Target, the protein component of ribonuclease P from Chloroflexota: MLNRKFRLTRSNDFQRVKQKGTSFAHPIMILIKLPNPDPLLRIGISAGRTVGNAVLRNRAKRRMRASLKGFIPQLQIGWDLVFLARKPITDATYTELIGAEKQLLERAGLFKHENESSSG

Starting binder, a nanobody (VHH): EVQLVESGGGVVQPGGSLRLSCAASGFLFSKLTSYWYRQAAGIERELIASINIGGSTKYVDSVKGRFTISRDNSENTMYLQMNSLRAEDTGLYYCTALVILDPHGNTIVAKDYWGQGTLVTVSS

Folding the sequences together gives this model.
């Protein structure tokens, strides 16, 4: 059932999205989107060394994963997305994560047309 | 294997009511967000209602107050109660579900599954 094409898990996949995708920046994170020819939504979450040590990077990724899960039902299928943490994310509240993600997803035009977000 | 099977469509007069059902196998409605879409002839599919894991519902303006999405977790079935039907409600109605396939690690993968549709005809 789950095979390799269903996962945005390879460094090659992340690099392809970063190279070919369209970027949207917020002070605490960056969203990059690229069309996916398969009818899937794939979201990659990344935090580089500029965020801090491994503990800080892993915390940033866990917090983004948790906050993004609530948006997934509201998003269009057919996209590869990468969220990149920026250094100020280490001081962001959970509400600020939600706000940043909502703004980026709106600017990227990724919400389903008739299903406006009610959660933040 | 994931399957969604719609039923309950038919011919009804304006002002009438129908209840559509969506039976699922291969996943539980209680664990994911589900949707009803409709498609009139010559028009793109339109999302009309959704129900999330917690049971919260949303509707497009054209059906608010007339349609109610619900589910019965013990029967693993989702419903669309349609009241005060109008001619513009005529169309093929699909249930869909968004399944999260890989919810762990640094990635999230989601896929929509669709039924085959059930036809609703509102005619005088």
């Amino acid at each position: 059932m789950l095979n390799r094409k269903f996962r945005l898990t390879r460094s090659n996949d992340f690099q392809r999205v970063k190279q070919k995708g369209t970027s949207f920046a917020h002070p605490i994170m960056i969203l990059i989107k690229l069309p996916n020819p398969d009818p899937l939504l794939r979201i990659g979450i990344s935090a580089g060394r500029t965020v801090g040590n491994a503990v800080l990077r892993n915390r940033a990724k866990r917090r983004m994963r948790a906050s993004l899960k609530g948006f997934i039902p509201q998003l269009q299928i057919g996209w590869d997305l990468v969220f990149l943490a920026r250094k100020p994310i280490t001081d962001a509240t959970y509400t600020e994560l939600i706000g940043a993600e909502k703004q980026l997803l709106e600017r990227a035009g990724l919400f389903k047309h008739e299903n406006e977000s009610s959660s933040g | 294997e994931v399957q969604l099977v719609e039923s309950g469509g038919g011919v009804v007069q304006p002002g009438g009511s129908l209840r559509l059902s969506c039976a699922a196998s291969g996943f539980l409605f209680s664990k994911l967000t589900s949707y009803w879409y409709r498609q009139a002839a010559g028009i793109e599919r339109e999302l009309i209602a959704s129900i999330n894991i917690g049971g919260s519902t949303k509707y497009v303006d054209s059906v608010k107050g007339r349609f109610t999405i619900s589910r019965d977790n013990s029967e693993n079935t989702m419903y669309l109660q349609m009241n005060s039907l109008r001619a513009e409600d005529t169309g093929l109605y699909y249930c869909t579900a968004l399944v999260i396939l890989d919810p762990h690690g640094n990635t999230i993968v989601a896929k929509d599954y669709w039924g085959q549709g059930t036809l609703v005809t509102v005619s005088s």

The site on the target centres on a strand, L40 to I45. Around it lie a basic group (R7, R10, K61, R65, K69), a nonpolar patch (I72, P73, I77) and a loop carrying K112 and H113. Residues are numbered sequentially along each chain, without an antibody numbering scheme. All structures and effects here are computed predictions, unverified by experiment.

Each trial is compared with the parent, the best design at that point. The first parent is the starting binder, which has no reliable predicted position on the target.

Trial 1 makes A110M in the binder's CDR3, and our calculations indicate that it disfavors complex formation. Neither version can be placed on the target with confidence, so there are no contacts to explain the difference. The parent keeps A110.

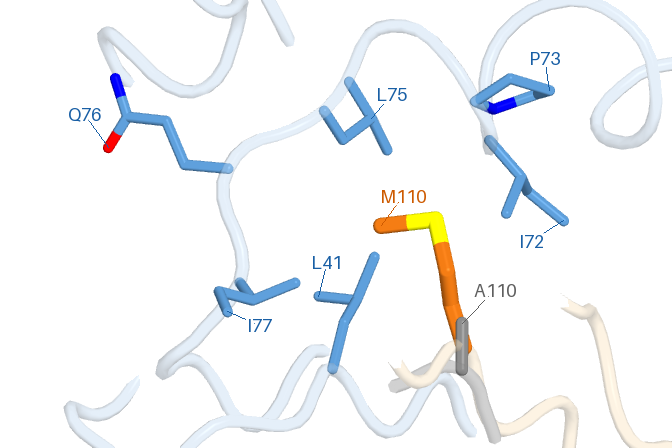
Binder mutation A110M, with the old side chain in gray, the new one in orange and target residues, including L41, I72 and I77, in blue. Here and below, any dashes link polar atoms that lie close in one sampled model; the text goes by what most predictions agree on, which may be fewer bonds.

Trial 2 combines T33V in CDR1 with H104D in CDR3, and under this variant interaction with the target is predicted to be favored. The binder now takes a defined position, with V33 resting against target P73 and D104 making no consistent contact. Valine replaces threonine's hydroxyl with a methyl, which should suit a proline ring, while aspartate may complement the site's positive charge. Neither mutation is tested alone, so neither can take the credit. Both are carried forward.

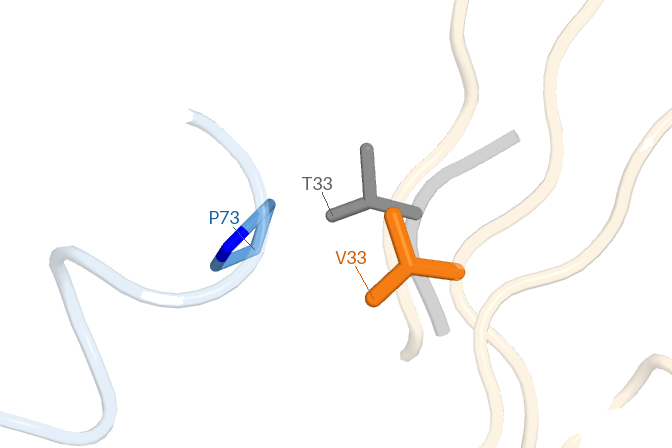
Binder mutation T33V with target P73.

Trial 3 is D112E in CDR3, and I'd call it a predicted winner for binding. Binder D112 lies against target I77. E112 keeps that contact and adds a salt bridge to target K112, probably because the extra methylene brings its carboxylate within reach of the lysine. Although binder I108 loses its packing against target I45, E112 joins the parent.

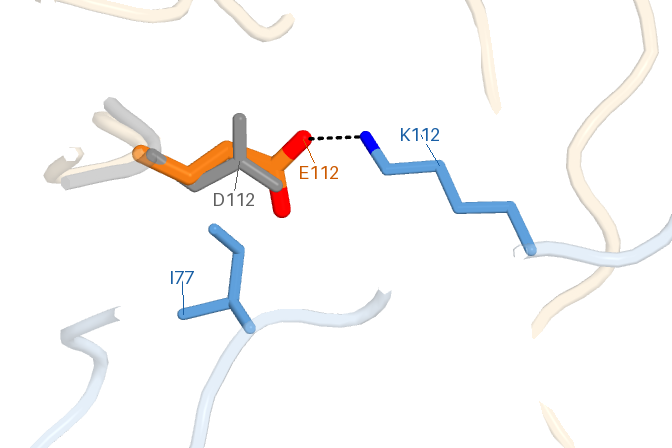
Binder mutation D112E with target I77 and K112.

Trial 4, A110S, is likely a setback for modelled binding. In the parent, A110 forms a main-chain hydrogen bond with target L41 and also packs against that residue. Serine keeps the bond but loses the packing. Its hydroxyl may be a poor match for nonpolar surroundings, where it would shed water without finding a new partner. Alanine stays.

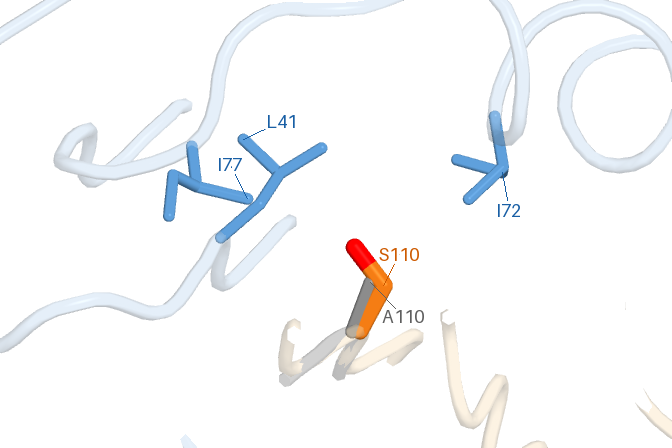
Binder mutation A110S with target L41, I72 and I77.

In trial 5, given A110H, predicted binding drops sharply. Where alanine sits bonded to the backbone of target L41, the histidine variant has no dependable placement at all. A bond between backbones holds the chains close together, which plausibly leaves too little room for an imidazole ring. The parent is unchanged.

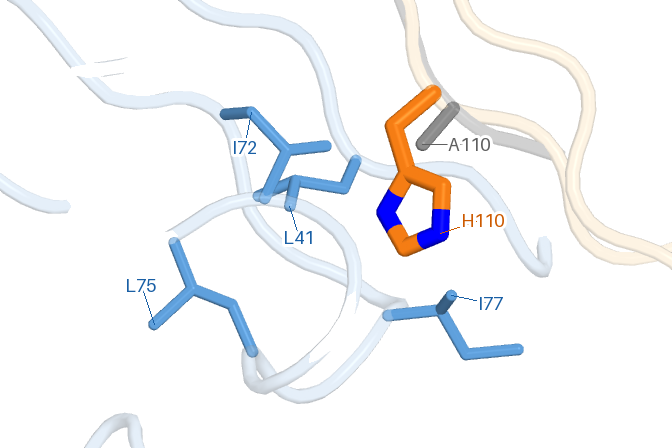
Binder mutation A110H with target L41, I72, L75 and I77.

Trial 6 looks at A110L, and the predicted call is that it greatly reduces binding. The defined arrangement seen with alanine, including its contacts with target L41, again gives way to an uncertain one. Leucine is nonpolar like the nearby target residues, so the result points to bulk as a problem in its own right. A110 is retained.

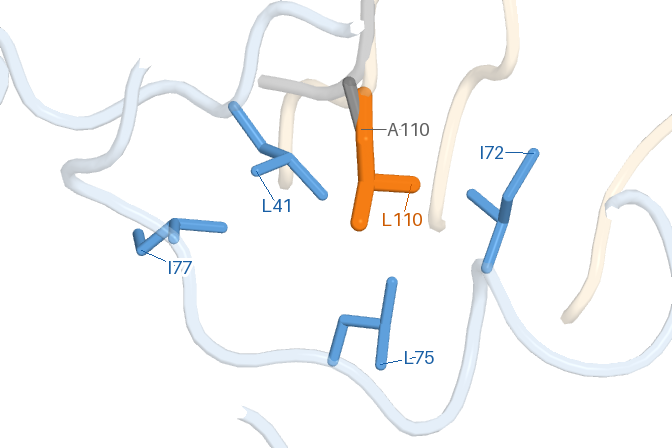
Binder mutation A110L with target L41, I72, L75 and I77.

Trial 7 makes K58L in CDR2, which our calculations indicate is about neutral toward complex formation. Binder K58 has no lasting contact with the target. Leucine touches target S118, while elsewhere binder T107 loses its contact with target L8. A small polar residue near the end of the chain probably offers leucine little to bury itself against. The parent keeps K58.

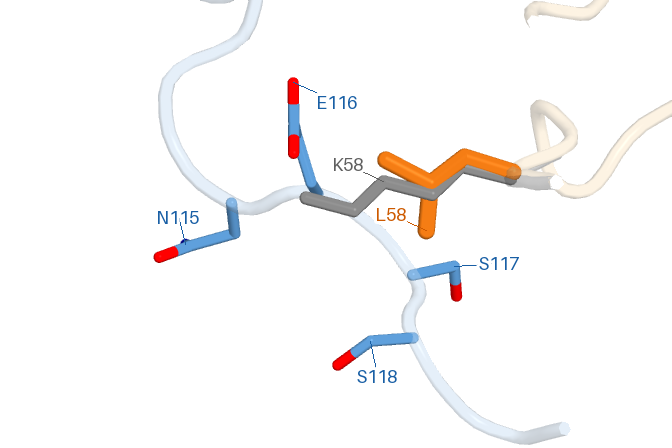
Binder mutation K58L with target N115, E116, S117 and S118.

Under the N106D variant of trial 8, interaction with the target is expected to be favored. N106, in CDR3, hydrogen bonds to target I45, backbone to backbone. Aspartate preserves that bond, packs against target R10 and forms salt bridges with target R10 and K61. Since the two side chains are nearly the same shape, the gain probably comes from placing a negative charge among basic residues. Binder D102 loses its packing against target K69, but D106 is carried forward.

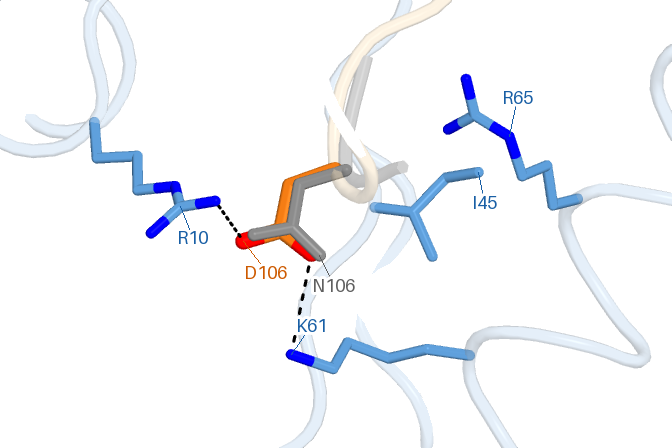
Binder mutation N106D with target R10, I45, K61 and R65.

Trial 9 is A110I, and I'd call it a loser for predicted binding by a wide margin. Isoleucine keeps alanine's hydrogen bond and packing with target L41 and also reaches target I43 and I72, while binder D106 gains packing against target K61. These added contacts do not explain the loss. One possibility is that the branched side chain touches more neighbors because it crowds them. The mutation is dropped.

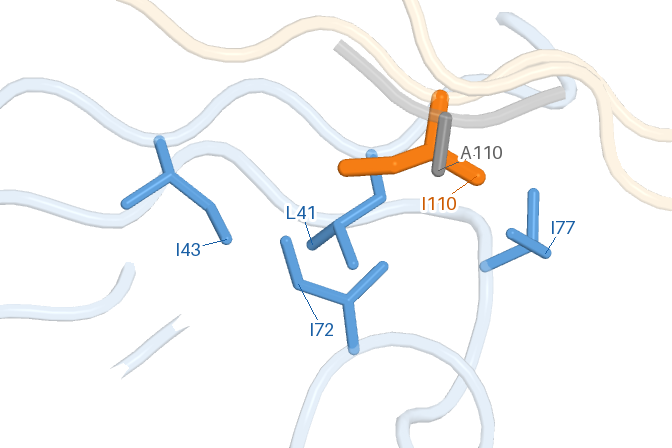
Binder mutation A110I with target L41, I43, I72 and I77.

Trial 10, S34M in CDR1, is likely an improvement in computed binding. Neither serine nor methionine holds a contact with the target, and binder L98 loses its contact with target P73, so the interface offers no direct explanation. This position usually points into the core of a nanobody, where methionine might fill space and steady the binding loops. M34 enters the parent.

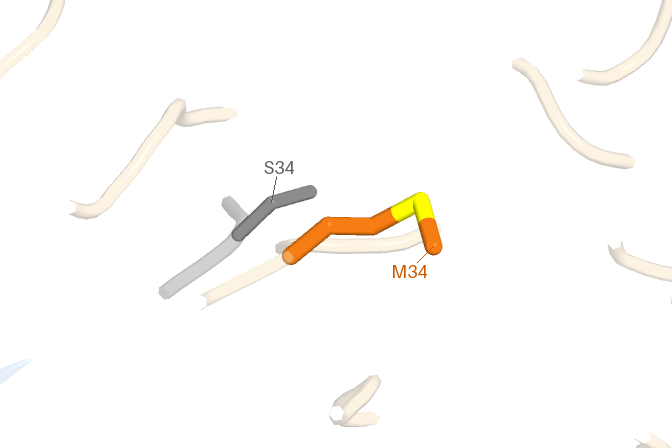
Binder mutation S34M, with no target residue close enough to be drawn.

In trial 11, given L98F in CDR3, modelled binding falls steeply. Binder L98 rests against target I77, and phenylalanine extends that contact to target I72 and P73. At the same time, binder V33 loses target P73 and binder framework residue L47 loses target H113. The larger ring seems to win its contacts by displacing other parts of the binder. Leucine stays.

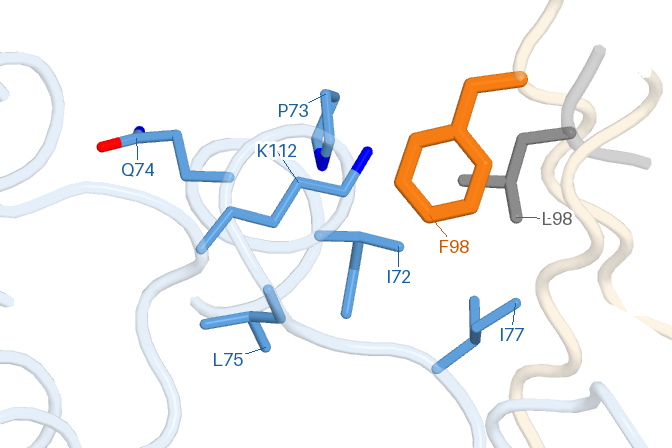
Binder mutation L98F with target residues including I72, P73, I77 and K112.

Trial 12 looks at A110F, and the prediction is much weaker binding. In this parent, the only steady contact of A110 is its backbone hydrogen bond to target L41. With phenylalanine, the binder can no longer be positioned reliably. Together with methionine, histidine, leucine and isoleucine, this suggests a space too tight for large side chains of any chemistry. The parent keeps alanine.

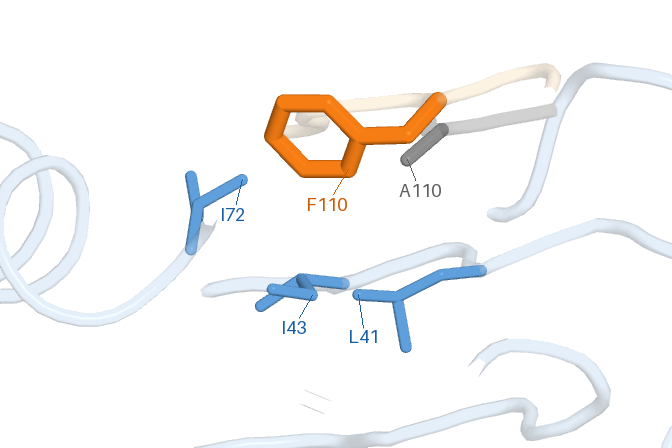
Binder mutation A110F with target L41, I43 and I72.

Trial 13 makes P103E in CDR3, and our calculations indicate little effect on complex formation. Proline lies against target R7, whereas glutamate only grazes target R65 and forms no salt bridge. An added negative charge apparently brings no net benefit here, perhaps because it lacks a well-placed partner. P103 is retained.

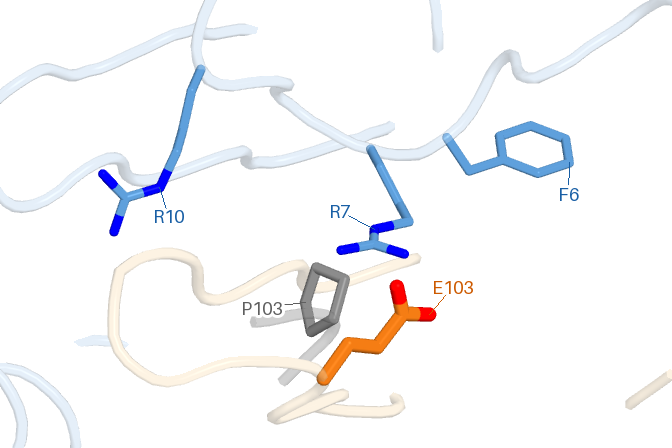
Binder mutation P103E with target F6, R7 and R10.

Trial 14 combines D104F and D106N in CDR3, and under this variant interaction is predicted to be disfavored. In the parent, the backbone of D104 now hydrogen bonds to target R65, while F104 has no persistent contact. N106 keeps the backbone bond to target I45 and the packing against target K61, but loses aspartate's salt bridge to that lysine. Trial 8 suggests that removing this charge contributes, though the share due to D104F cannot be separated. Both aspartates stay.

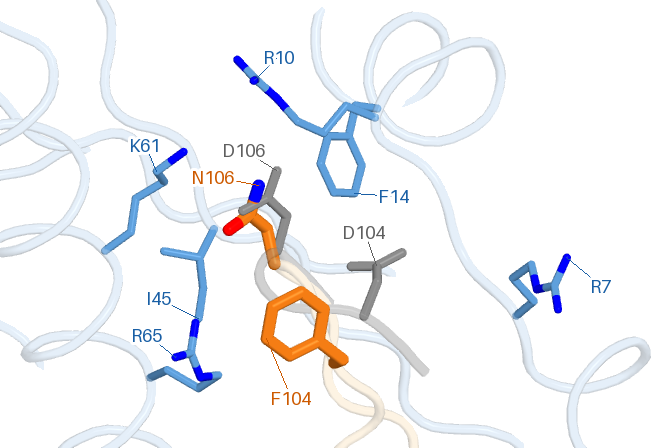
Binder mutations D104F and D106N with target residues including R10, I45, K61 and R65.

Trial 15 is L98E, and I'd call it a heavy loser for predicted binding. Leucine's packing against target I77 is replaced by a salt bridge to target K112, and binder E112 loses its own bridge to that same lysine. Binder I108 regains contact with target I45, evidently without making up the difference. The mutation appears merely to move an existing salt bridge, while giving up nonpolar contact and setting two acids in competition. L98 remains.

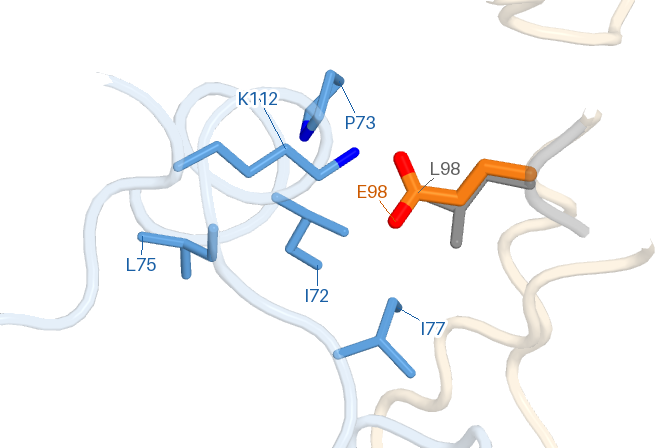
Binder mutation L98E with target residues including I72, P73, I77 and K112.

The best design overall carries T33V, S34M, H104D, N106D and D112E. It ranks far above the starting binder, and its interface is predicted with confidence.

Its sequence: EVQLVESGGGVVQPGGSLRLSCAASGFLFSKLVMYWYRQAAGIERELIASINIGGSTKYVDSVKGRFTISRDNSENTMYLQMNSLRAEDTGLYYCTALVILDPDGDTIVAKEYWGQGTLVTVSS

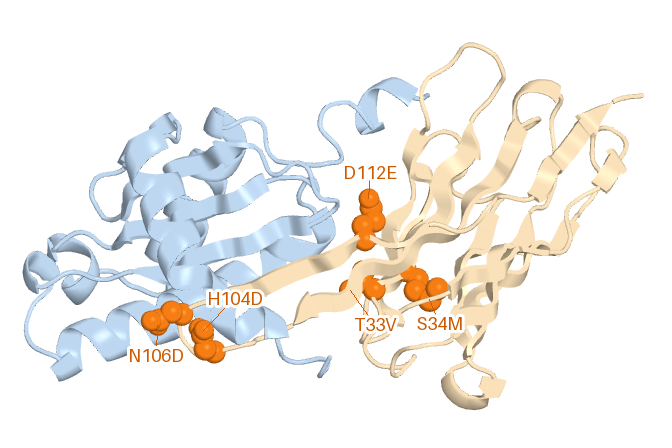
The whole final complex, with the target in pale blue, the binder in pale orange and the side chains that differ from the start as orange spheres.

Against this target, the predictions favor a CDR3 that runs along the target strand, with binder D106, I108 and A110 bonded backbone to backbone with target I45, I43 and L41. Position 110 does best small and nonpolar, with alanine outranking every replacement tried.

Toward the basic group, they favor acids that can reach a partner: binder D102 pairs with target R65 and K69, and binder D106 with target K61. Target R65 also hydrogen bonds to the backbone of binder D104, G105 and T107. Farther along the loop, glutamate is preferred to aspartate at binder position 112, where it reaches target K112.

Over the nonpolar patch, they favor aliphatic side chains of moderate size. Binder V33, L98, I100 and I108 together cover target I72, P73 and I77, supported by a hydrogen bond from binder Y35 to the backbone of target P73. Methionine is preferred to serine at binder position 34 despite making no steady contact.

The changes to avoid, by these predictions, are added bulk or a hydroxyl at binder position 110, phenylalanine or glutamate at 98, and loss of the negative charge at 106. A new contact deserves caution whenever it crowds the paired backbones or takes a partner from another binder residue.